User: How does a nanobody grip a surface where greasy methionine and leucine side chains lie among charged and polar groups? My target is the hydrogenase maturation factor HypA from Synergistota.

Target sequence: MHEMSIVEALMEQIMKMAEEGKWEAVTRVRLKVGVMRQIVPDILEFCFEVASKGTIMEGAVLDIEEVPLSIKCDECGYEWDDKEFLGLCPKCNSIDVNVLNGMELELTNLEVEIRNAEACGR

Starting nanobody: QVQLVETGGGLVQPGGSLKLSCAASGSTFSIYLMGWYRQAPGKQRELVATMYSDGNTNSEDSVKGRFTISRDNAKNTVYLQMNSLKPEDTAVYYCNALDTSAGNKIYWGQGTQVTVSS

The two are predicted to dock like this:
Amino acid sequence: MHEMSIVEALMEQIMKMAEEGKWEAVTRVRLKVGVMRQIVPDILEFCFEVASKGTIMEGAVLDIEEVPLSIKCDECGYEWDDKEFLGLCPKCNSIDVNVLNGMELELTNLEVEIRNAEACGR
Amino acid sequence: QVQLVETGGGLVQPGGSLKLSCAASGSTFSIYLMGWYRQAPGKQRELVATMYSDGNTNSEDSVKGRFTISRDNAKNTVYLQMNSLKPEDTAVYYCNALDTSAGNKIYWGQGTQVTVSS
């Protein structure tokens, strides 16, 4: 399952950061996901819930921001939001286009709990 | 800098099968995914199936169990095996590729017509 592969890679990255930062828990994971990645958000959330059990991420919220497709034509320079996934310049019919937005797969923020500072006086 | 050529379309009776091919040439090493889309007369282009660079695949619910996407990495070719074809599957079928190199590019083929009619 493509979404599970993404979750596994994401969790590996987060666990490495958690080891270095000595985090006790992760409470929120924020992602930006472009629509051209062809990722189903509900499936990604389910895969994350399953994979996070028994880890410091158990019970964490996975916030997914889905980024729509925006495109620039490399032939004529026209820019548009391609909500229909056509990838075809509406001005000149060129298929030589550049994706400005819609290919994101980014960990944008983590909310974590860190081990307490010492409680002792001096 | 990627060129895509679709083949394998044609006229077929309901219940029949076709196998579409999409051959990619040029600088293909940065391709993140290749997808099959279709556009019926008077309708928007819609996603049919996806082949990711990691070898995972996905198919839309309307074709799940009937259509299978596969890949021959040696030929840089993606296939769409279409079984149990219905008149509703009549459309122009397009292949695309997403290249994640600098400039993020979408490449489209010219399309191949599939007609399911008795």
């Amino acid at each position: 399952m493509h979404e599970m592969s993404i979750v596994e890679a994401l969790m590996e990255q987060i666990m490495k950061m958690a080891e270095e930062g000595k985090w006790e828990a992760v409470t929120r994971v924020r992602l930006k996901v472009g629509v051209m990645r062809q990722i189903v958000p509900d499936i990604l959330e389910f895969c994350f819930e399953v994979a996070s059990k028994g880890t410091i991420m158990e019970g964490a919220v996975l916030d997914i921001e889905e980024v729509p497709l925006s495109i620039k034509c490399d032939e004529c320079g026209y820019e548009w939001d391609d909500k229909e996934f056509l990838g075809l310049c509406p001005k000149c019919n060129s298929i030589d286009v550049n994706v400005l937005n819609g290919m994101e797969l980014e960990l944008t923020n983590l909310e974590v709990e860190i081990r307490n500072a010492e409680a002792c006086g001096r | 800098q990627v060129q895509l050529v679709e083949t394998g379309g044609g006229l077929v009776q309901p219940g029949g099968s076709l196998k579409l091919s999409c051959a990619a040439s040029g600088s293909t090493f940065s391709i993140y995914l290749m997808g099959w889309y279709r556009q019926a007369p008077g309708k928007q282009r819609e996603l049919v199936a996806t082949m990711y660079s990691d070898g995972n695949t996905n198919s839309e619910d309307s074709v799940k169990g009937r259509f299978t996407i596969s890949r021959d990495n040696a030929k840089n070719t993606v296939y769409l095996q279409m079984n149990s074809l219905k008149p509703e599957d009549t459309a122009v079928y397009y292949c695309n590729a997403l290249d994640t190199s600098a400039g993020n590019k979408i490449y489209w083929g010219q399309g191949t017509q599939v007609t399911v009619s008795s």

Expert: It has to cover the greasy parts without leaving buried polar groups unpaired. Here the nanobody's CDR1 and CDR2 face target H2, R37 and Q38, its CDR3 lies across target M36, V99 and M103, and its framework meets the loop around target L86. Numbering is sequential along each chain, not by an antibody scheme. Every structure and binding effect described here is computed, not measured.

User: What does Y52F/L98W do to the nanobody?

Expert: Y52 rests on target H2 and Q38 and hydrogen-bonds to the latter's backbone, while L98 lies against target M36 and M103. Predicted affinity is essentially unchanged, so the start remains the incumbent, the best design so far. The pose shifts, with F52 on target Q38 and F85 and W98 reaching target M36, L69, I71, F85 and G87. The added packing may offset lost hydrogen bonds.

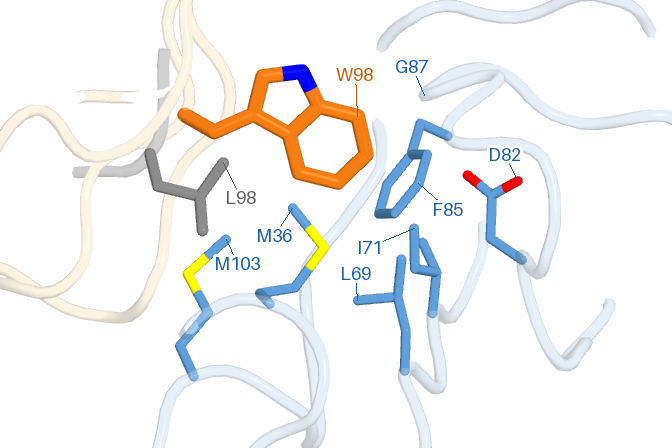
L98W near target M36, L69, I71 and F85, with the old side chain gray, the new one orange and target residues blue. The close-ups each come from a single predicted structure, whose polar contacts are dashed; some don't hold up in repeat predictions, and the text doesn't count them.

User: And N96R/L98R, in CDR3?

Expert: Binder N96 only grazes target M36, which L98 covers along with M103. The variant is less likely to bind, by the model, and has no reliable pose. Two positive charges probably suit this greasy patch poorly.

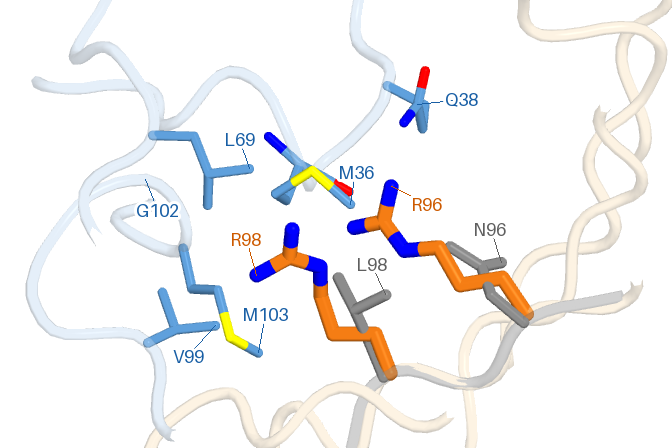
N96R/L98R laid onto the earlier pose, near target M36, L69 and M103.

User: What about L33Y/L98K?

Expert: L33 leans on target Q38, and L98 on the two methionines. Predicted affinity decreases. No dependable pose emerges, and a charge at 98 is again a suspect, though the tyrosine may contribute.

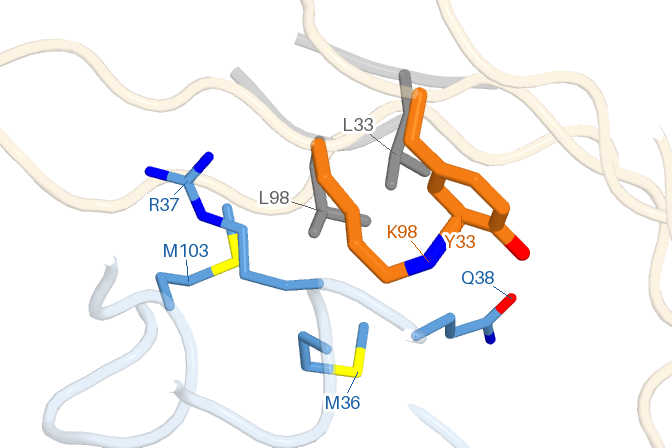
L33Y/L98K beside target M36, R37, Q38 and M103.

User: How does Y32F/L98W fare?

Expert: Y32 hydrogen-bonds to target H2 and R37, and L98 meets the methionines. This pair is predicted to stabilize the complex greatly and becomes the incumbent. F32 packs against target M36, R37 and M103, and W98 against M36, L69, G87 and M103. Framework Y37 trades its hydrogen bond to target Q38 for one to the F85 backbone. The two rings plausibly bury the methionines together, but neither is tested alone.

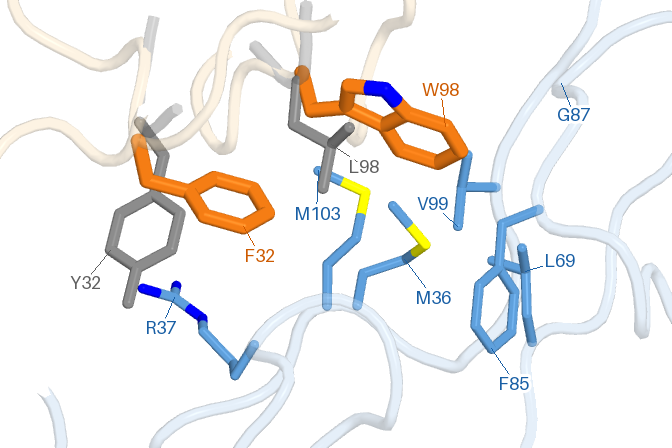
Y32F/L98W among target M36, R37, L69 and M103.

User: On that incumbent, what happens with L33R/Y52F?

Expert: L33 now hardly reaches target M36. Y52 lies against target H2, R37 and Q38, hydrogen-bonding to Q38 and the M36 backbone. The mutations are predicted to destabilize the complex. The binder slides, both new residues land on target F85, and F32 leaves target R37 and M103. The tyrosine hydroxyl may have been holding the pose.

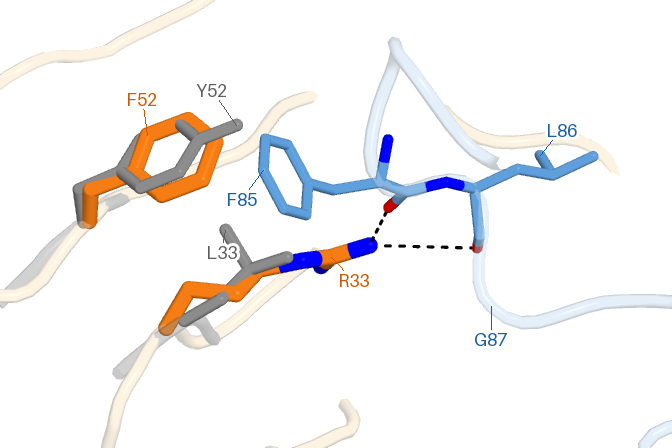
L33R/Y52F near target F85, L86 and G87, with the old binder laid onto the new pose.

User: And Y52L/K105N?

Expert: Y52 has those same contacts, and K105 now just brushes target M103. By the model, this variant is less likely to bind. N105 settles on target V99 and M103, but L52 scarcely reaches Q38 and the pose moves again. Leucine probably cannot fill the ring's place.

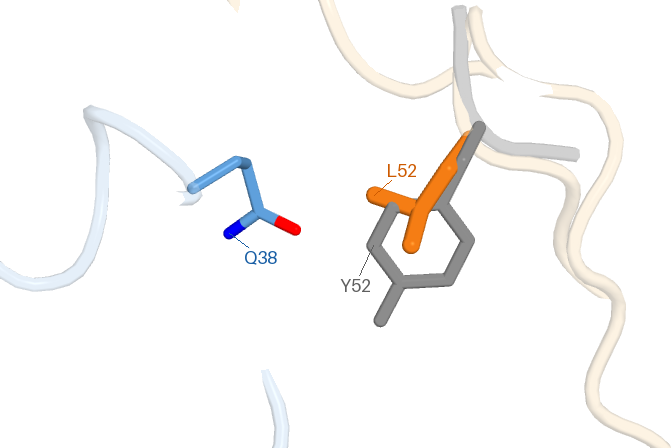
Y52L near target Q38, with the old binder laid onto the new pose.

User: What does N58F/G103M change?

Expert: N58 hydrogen-bonds to target Q38, and binder G103 lightly touches target N98. Predicted affinity falls. F58 simply rests on Q38, and the new methionine finds little to hold, so a polar contact seems to be given up for little return.

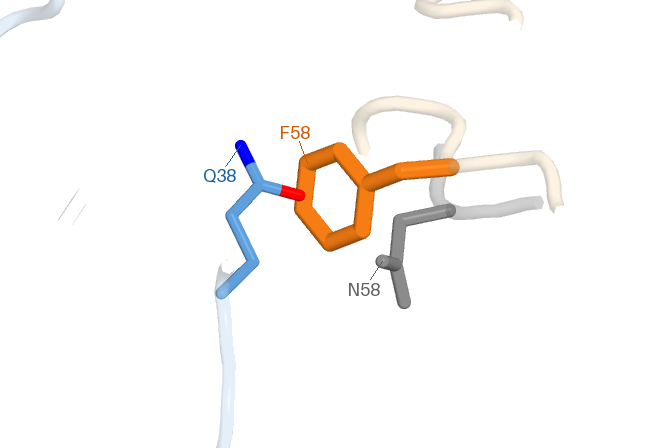
N58F next to target Q38.

User: What about T100D/K105R?

Expert: T100 skims target R37 and M103, and K105 skims M103. Predicted affinity increases, and both mutations are carried forward. D100 forms a salt bridge with target R37, while R105 makes only faint contact with target D96 and V97. The new charge pair is the likelier cause, though it is not isolated.

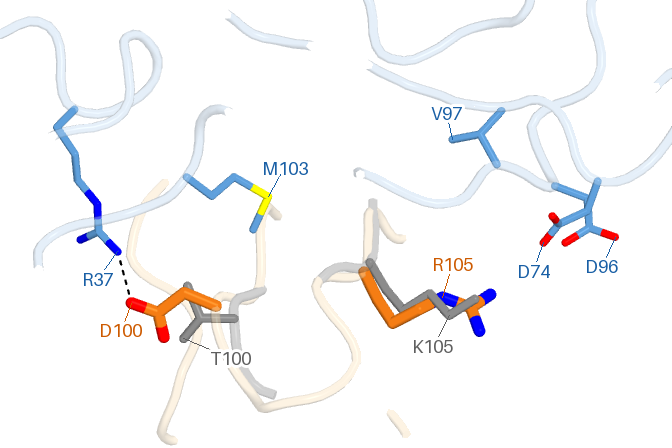
T100D/K105R with target R37, D74, D96 and V97.

User: How does D99E/R105H compare with that?

Expert: Binder D99 has a glancing contact with target M103, as R105 does with target D96 and V97. The pair is predicted to destabilize the complex. E99 remains marginal, H105 moves onto target M36, V99 and M103, and the pose shifts, pulling F32 off target R37 and M103. A long positive side chain at 105 may help keep CDR3 in register.

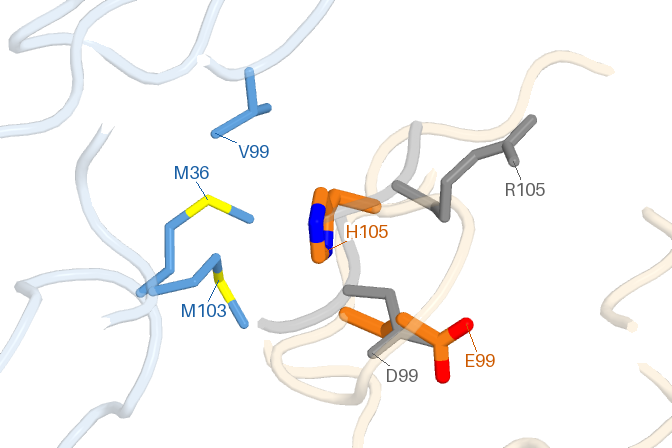
D99E/R105H near target M36, V99 and M103, with the old binder laid onto the new pose.

User: And Y52F/D100V?

Expert: Y52 hydrogen-bonds to target M36 and Q38, and D100 pairs with target R37. The model finds this variant less likely to bind. V100 lies on target M36 and M103, while F52 and F32 slip toward target F85. Removing two polar anchors probably lets the binder drift.

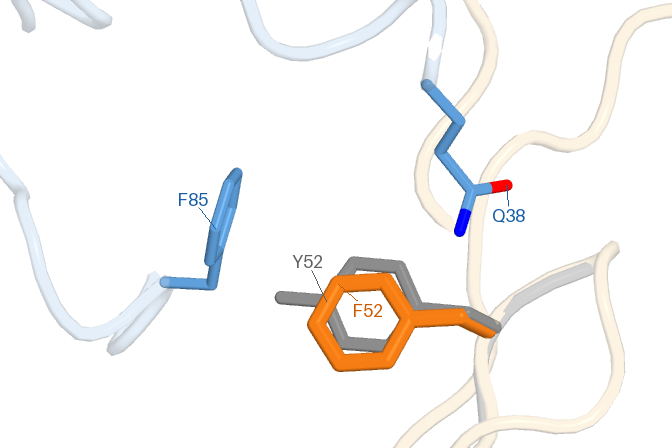
Y52F near target Q38 and F85, with the old binder laid onto the new pose.

User: What happens with Y52R/D99E?

Expert: Y52 spans target H2, R37 and Q38, whereas binder D99 hardly meets target M103. Predicted affinity decreases sharply. R52 holds only Q38, binder N56 and N58 lose contacts, and E99 adds nothing. Arginine likely replaces the flat ring poorly, especially near the positive target R37.

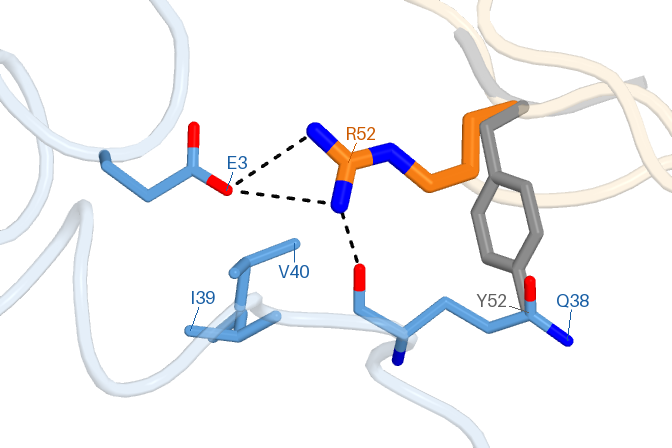
Y52R near target E3, Q38, I39 and V40, with the old binder laid onto the new pose.

User: And D100E/I106G?

Expert: D100 makes the salt bridge to target R37, and I106 sits against target G87 and V99. The variant is far less likely to bind, by the model, which cannot place it with confidence. Glutamate keeps the charge, so the stronger suspect is glycine, which removes packing and loosens the loop.

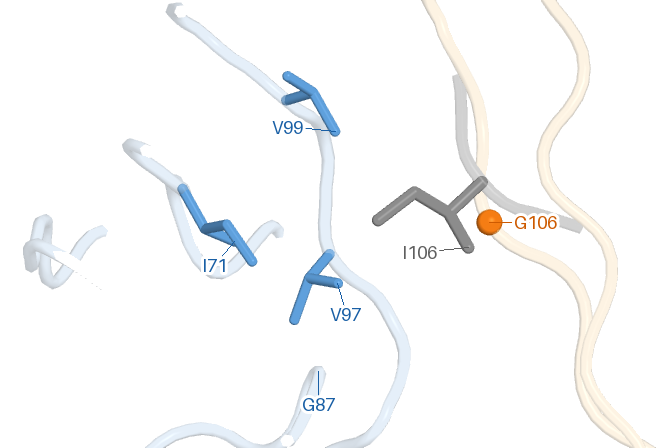
I106G beside target I71, G87, V97 and V99.

User: What does L33R/Y52F do with D100 and R105 present?

Expert: As before, L33 grazes target M36, and Y52 hydrogen-bonds to M36 and Q38. Here the pair is predicted to stabilize the complex, making a new incumbent. F52 stays on target H2, R37 and Q38, while R33 takes over the hydrogen bonds to Q38 and the M36 backbone. The same mutations were unfavorable earlier, so D100 and R105 presumably hold the pose that allows this exchange.

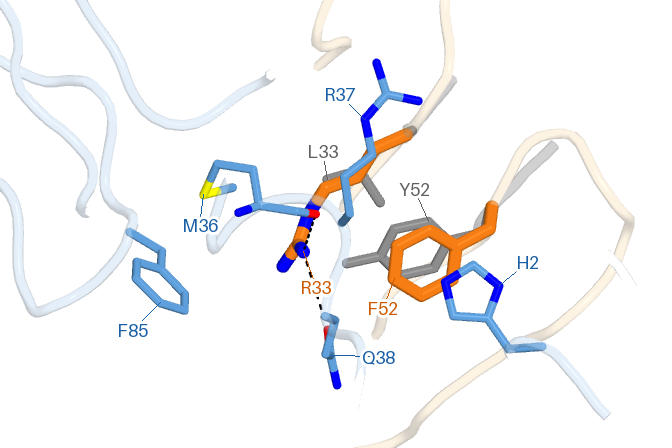
L33R/Y52F among target H2, M36, R37 and Q38.

User: From there, what about F52R/N58I?

Expert: F52 covers target H2, R37 and Q38, and N58 now only brushes Q38. A large decrease in affinity is predicted. R52 hydrogen-bonds to the backbone of target R37 and Q38, and I58 rests on Q38, but binder D54, N56 and N104 lose contacts. Extra hydrogen bonds apparently do not make up for the ring.

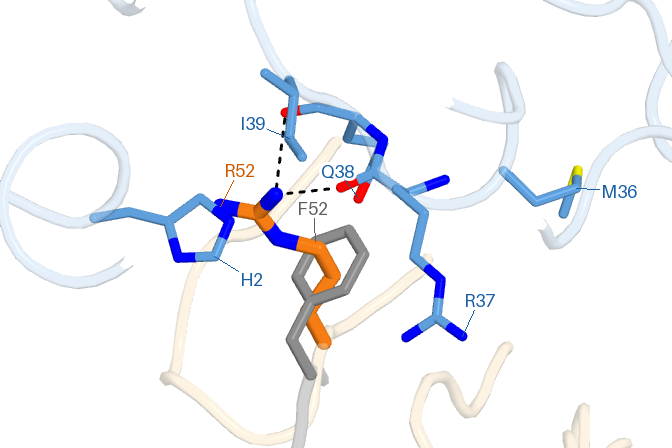
F52R beside target H2, R37 and Q38.

User: And S101G/G103D?

Expert: S101 has no lasting contact with the target, and binder G103 just reaches target N98. These mutations are predicted to destabilize the complex severely. The contacts hardly change and do not explain it, though moving a glycine could alter the shapes CDR3 can adopt.

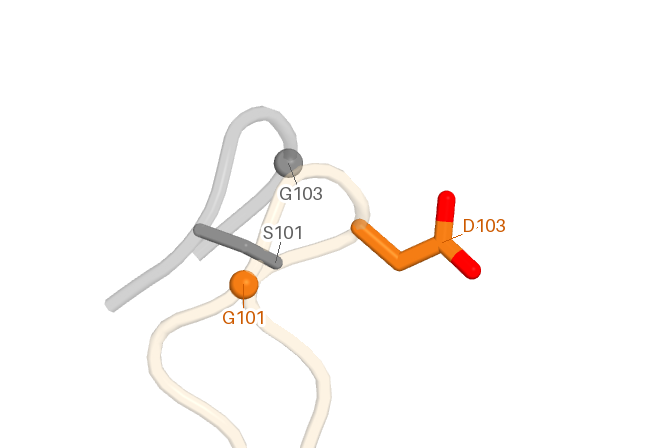
S101G/G103D, with no target residue close enough to be drawn.

User: How does R33L/N56S fare?

Expert: R33 hydrogen-bonds to target Q38 and the M36 backbone, and N56 to the backbone of target H2. Predicted affinity stays about level, and the incumbent stands. S56 still hydrogen-bonds to H2, while L33 makes only slight contact with M36 and Q38. The arginine's bonds thus appear dispensable, unless serine compensates.

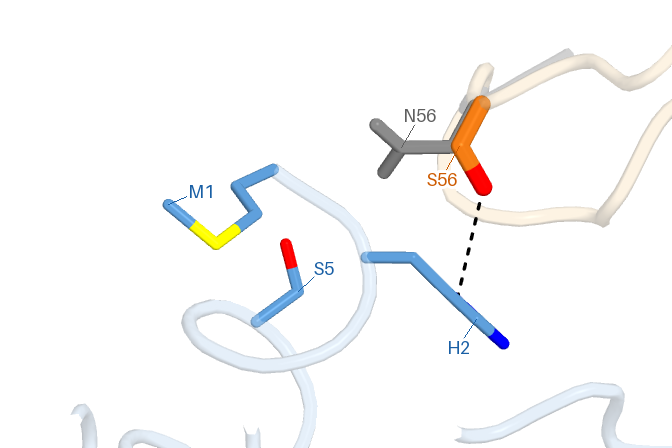
N56S near target M1, H2 and S5.

User: What about N58R/I106L?

Expert: N58 is at the edge of target Q38, and I106 nestles against target G87 and V99. By the model, the variant is much less likely to bind. R58 gains a salt bridge to target E3, but L106 loses V99, and binder N104 loses a hydrogen bond to that residue's backbone. Isoleucine's branching may matter for seating CDR3.

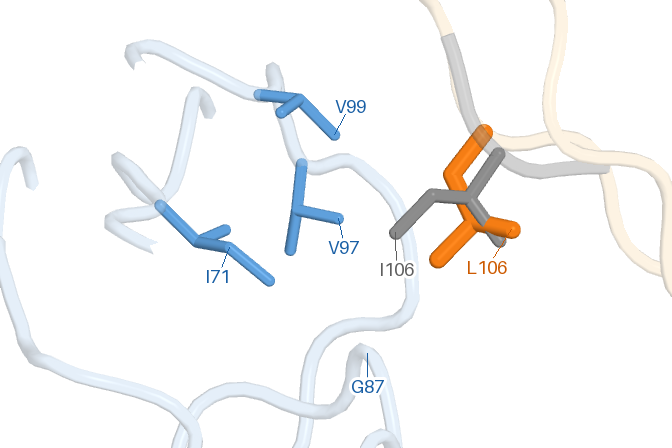
I106L near target I71, G87, V97 and V99.

User: And F32D/R105K?

Expert: F32 covers target M36, R37 and M103. In this incumbent, R105 forms salt bridges with target D74 and D96 and hydrogen-bonds to the V97 backbone. Predicted affinity drops steeply, with no trustworthy pose. Earlier designs tolerate lysine at 105, so an aspartate against the methionines is the likelier problem.

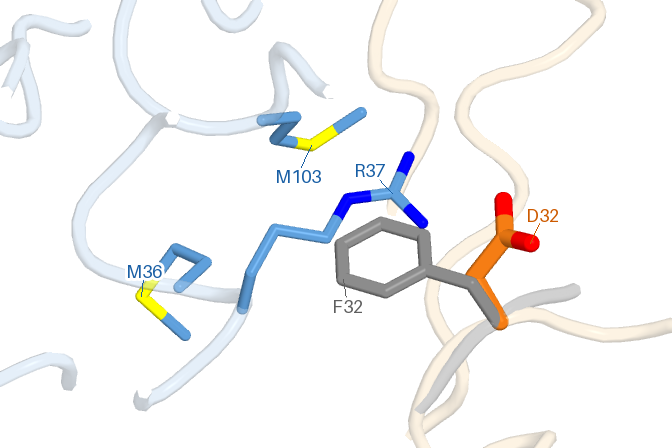
F32D laid onto the earlier pose, near target M36, R37 and M103.

User: What does R33A/N56H do?

Expert: R33 bonds to target M36 and Q38, and N56 to target H2. The variant is about as likely to bind as the incumbent, by the model, and does not replace it. A33 scarcely meets M36, H56 rests on H2, and binder N58 regains its hydrogen bond to Q38. Both positions seem tolerant.

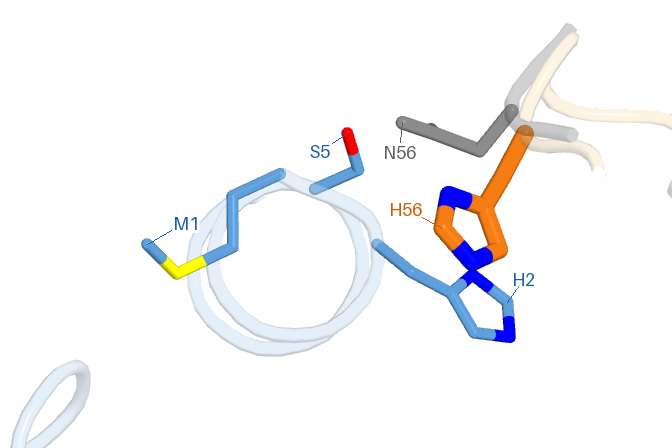
N56H near target M1, H2 and S5.

User: Which design is best overall?

Expert: The incumbent, carrying Y32F/L33R/Y52F/L98W/T100D/K105R. It is far more likely to bind than the start, by the model, and its predicted interface is confident.

Final nanobody: QVQLVETGGGLVQPGGSLKLSCAASGSTFSIFRMGWYRQAPGKQRELVATMFSDGNTNSEDSVKGRFTISRDNAKNTVYLQMNSLKPEDTAVYYCNAWDDSAGNRIYWGQGTQVTVSS

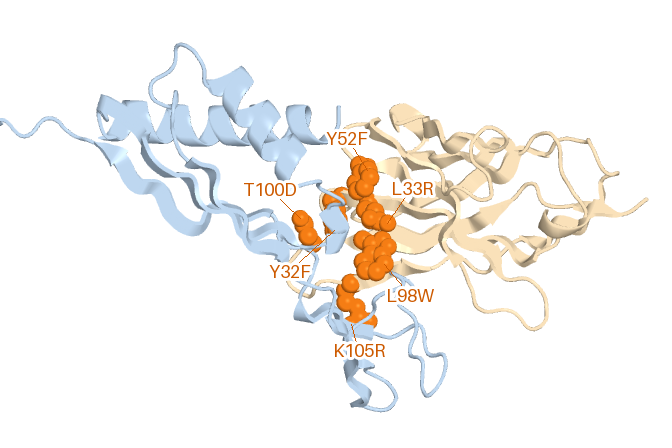
The whole final complex, with the target pale blue, the binder pale orange and side chains that differ from the start as orange spheres.

User: So what does this target want from a binder?

Expert: The predictions favor a hydrophobic center held in place by charge pairs. Binder F32 and W98 cover target M36 and M103, and I106 fits against target G87 and V99. An aromatic ring at binder position 52 lies over target H2, R37 and Q38, with phenylalanine favored only once D100 and R105 are present. Those two pair with target R37 and with D74 and D96, respectively. Binder N104 hydrogen-bonds to the target V99 backbone, and the framework holds the target loop from F85 to L88. Binder positions 33 and 56 accept varied side chains.

Since mutations come in pairs, individual blame is inferred. Still, the predictions argue against a charge at binder position 32 or 98, arginine or leucine at 52, replacing D100 or I106, and disturbing the glycine at 103.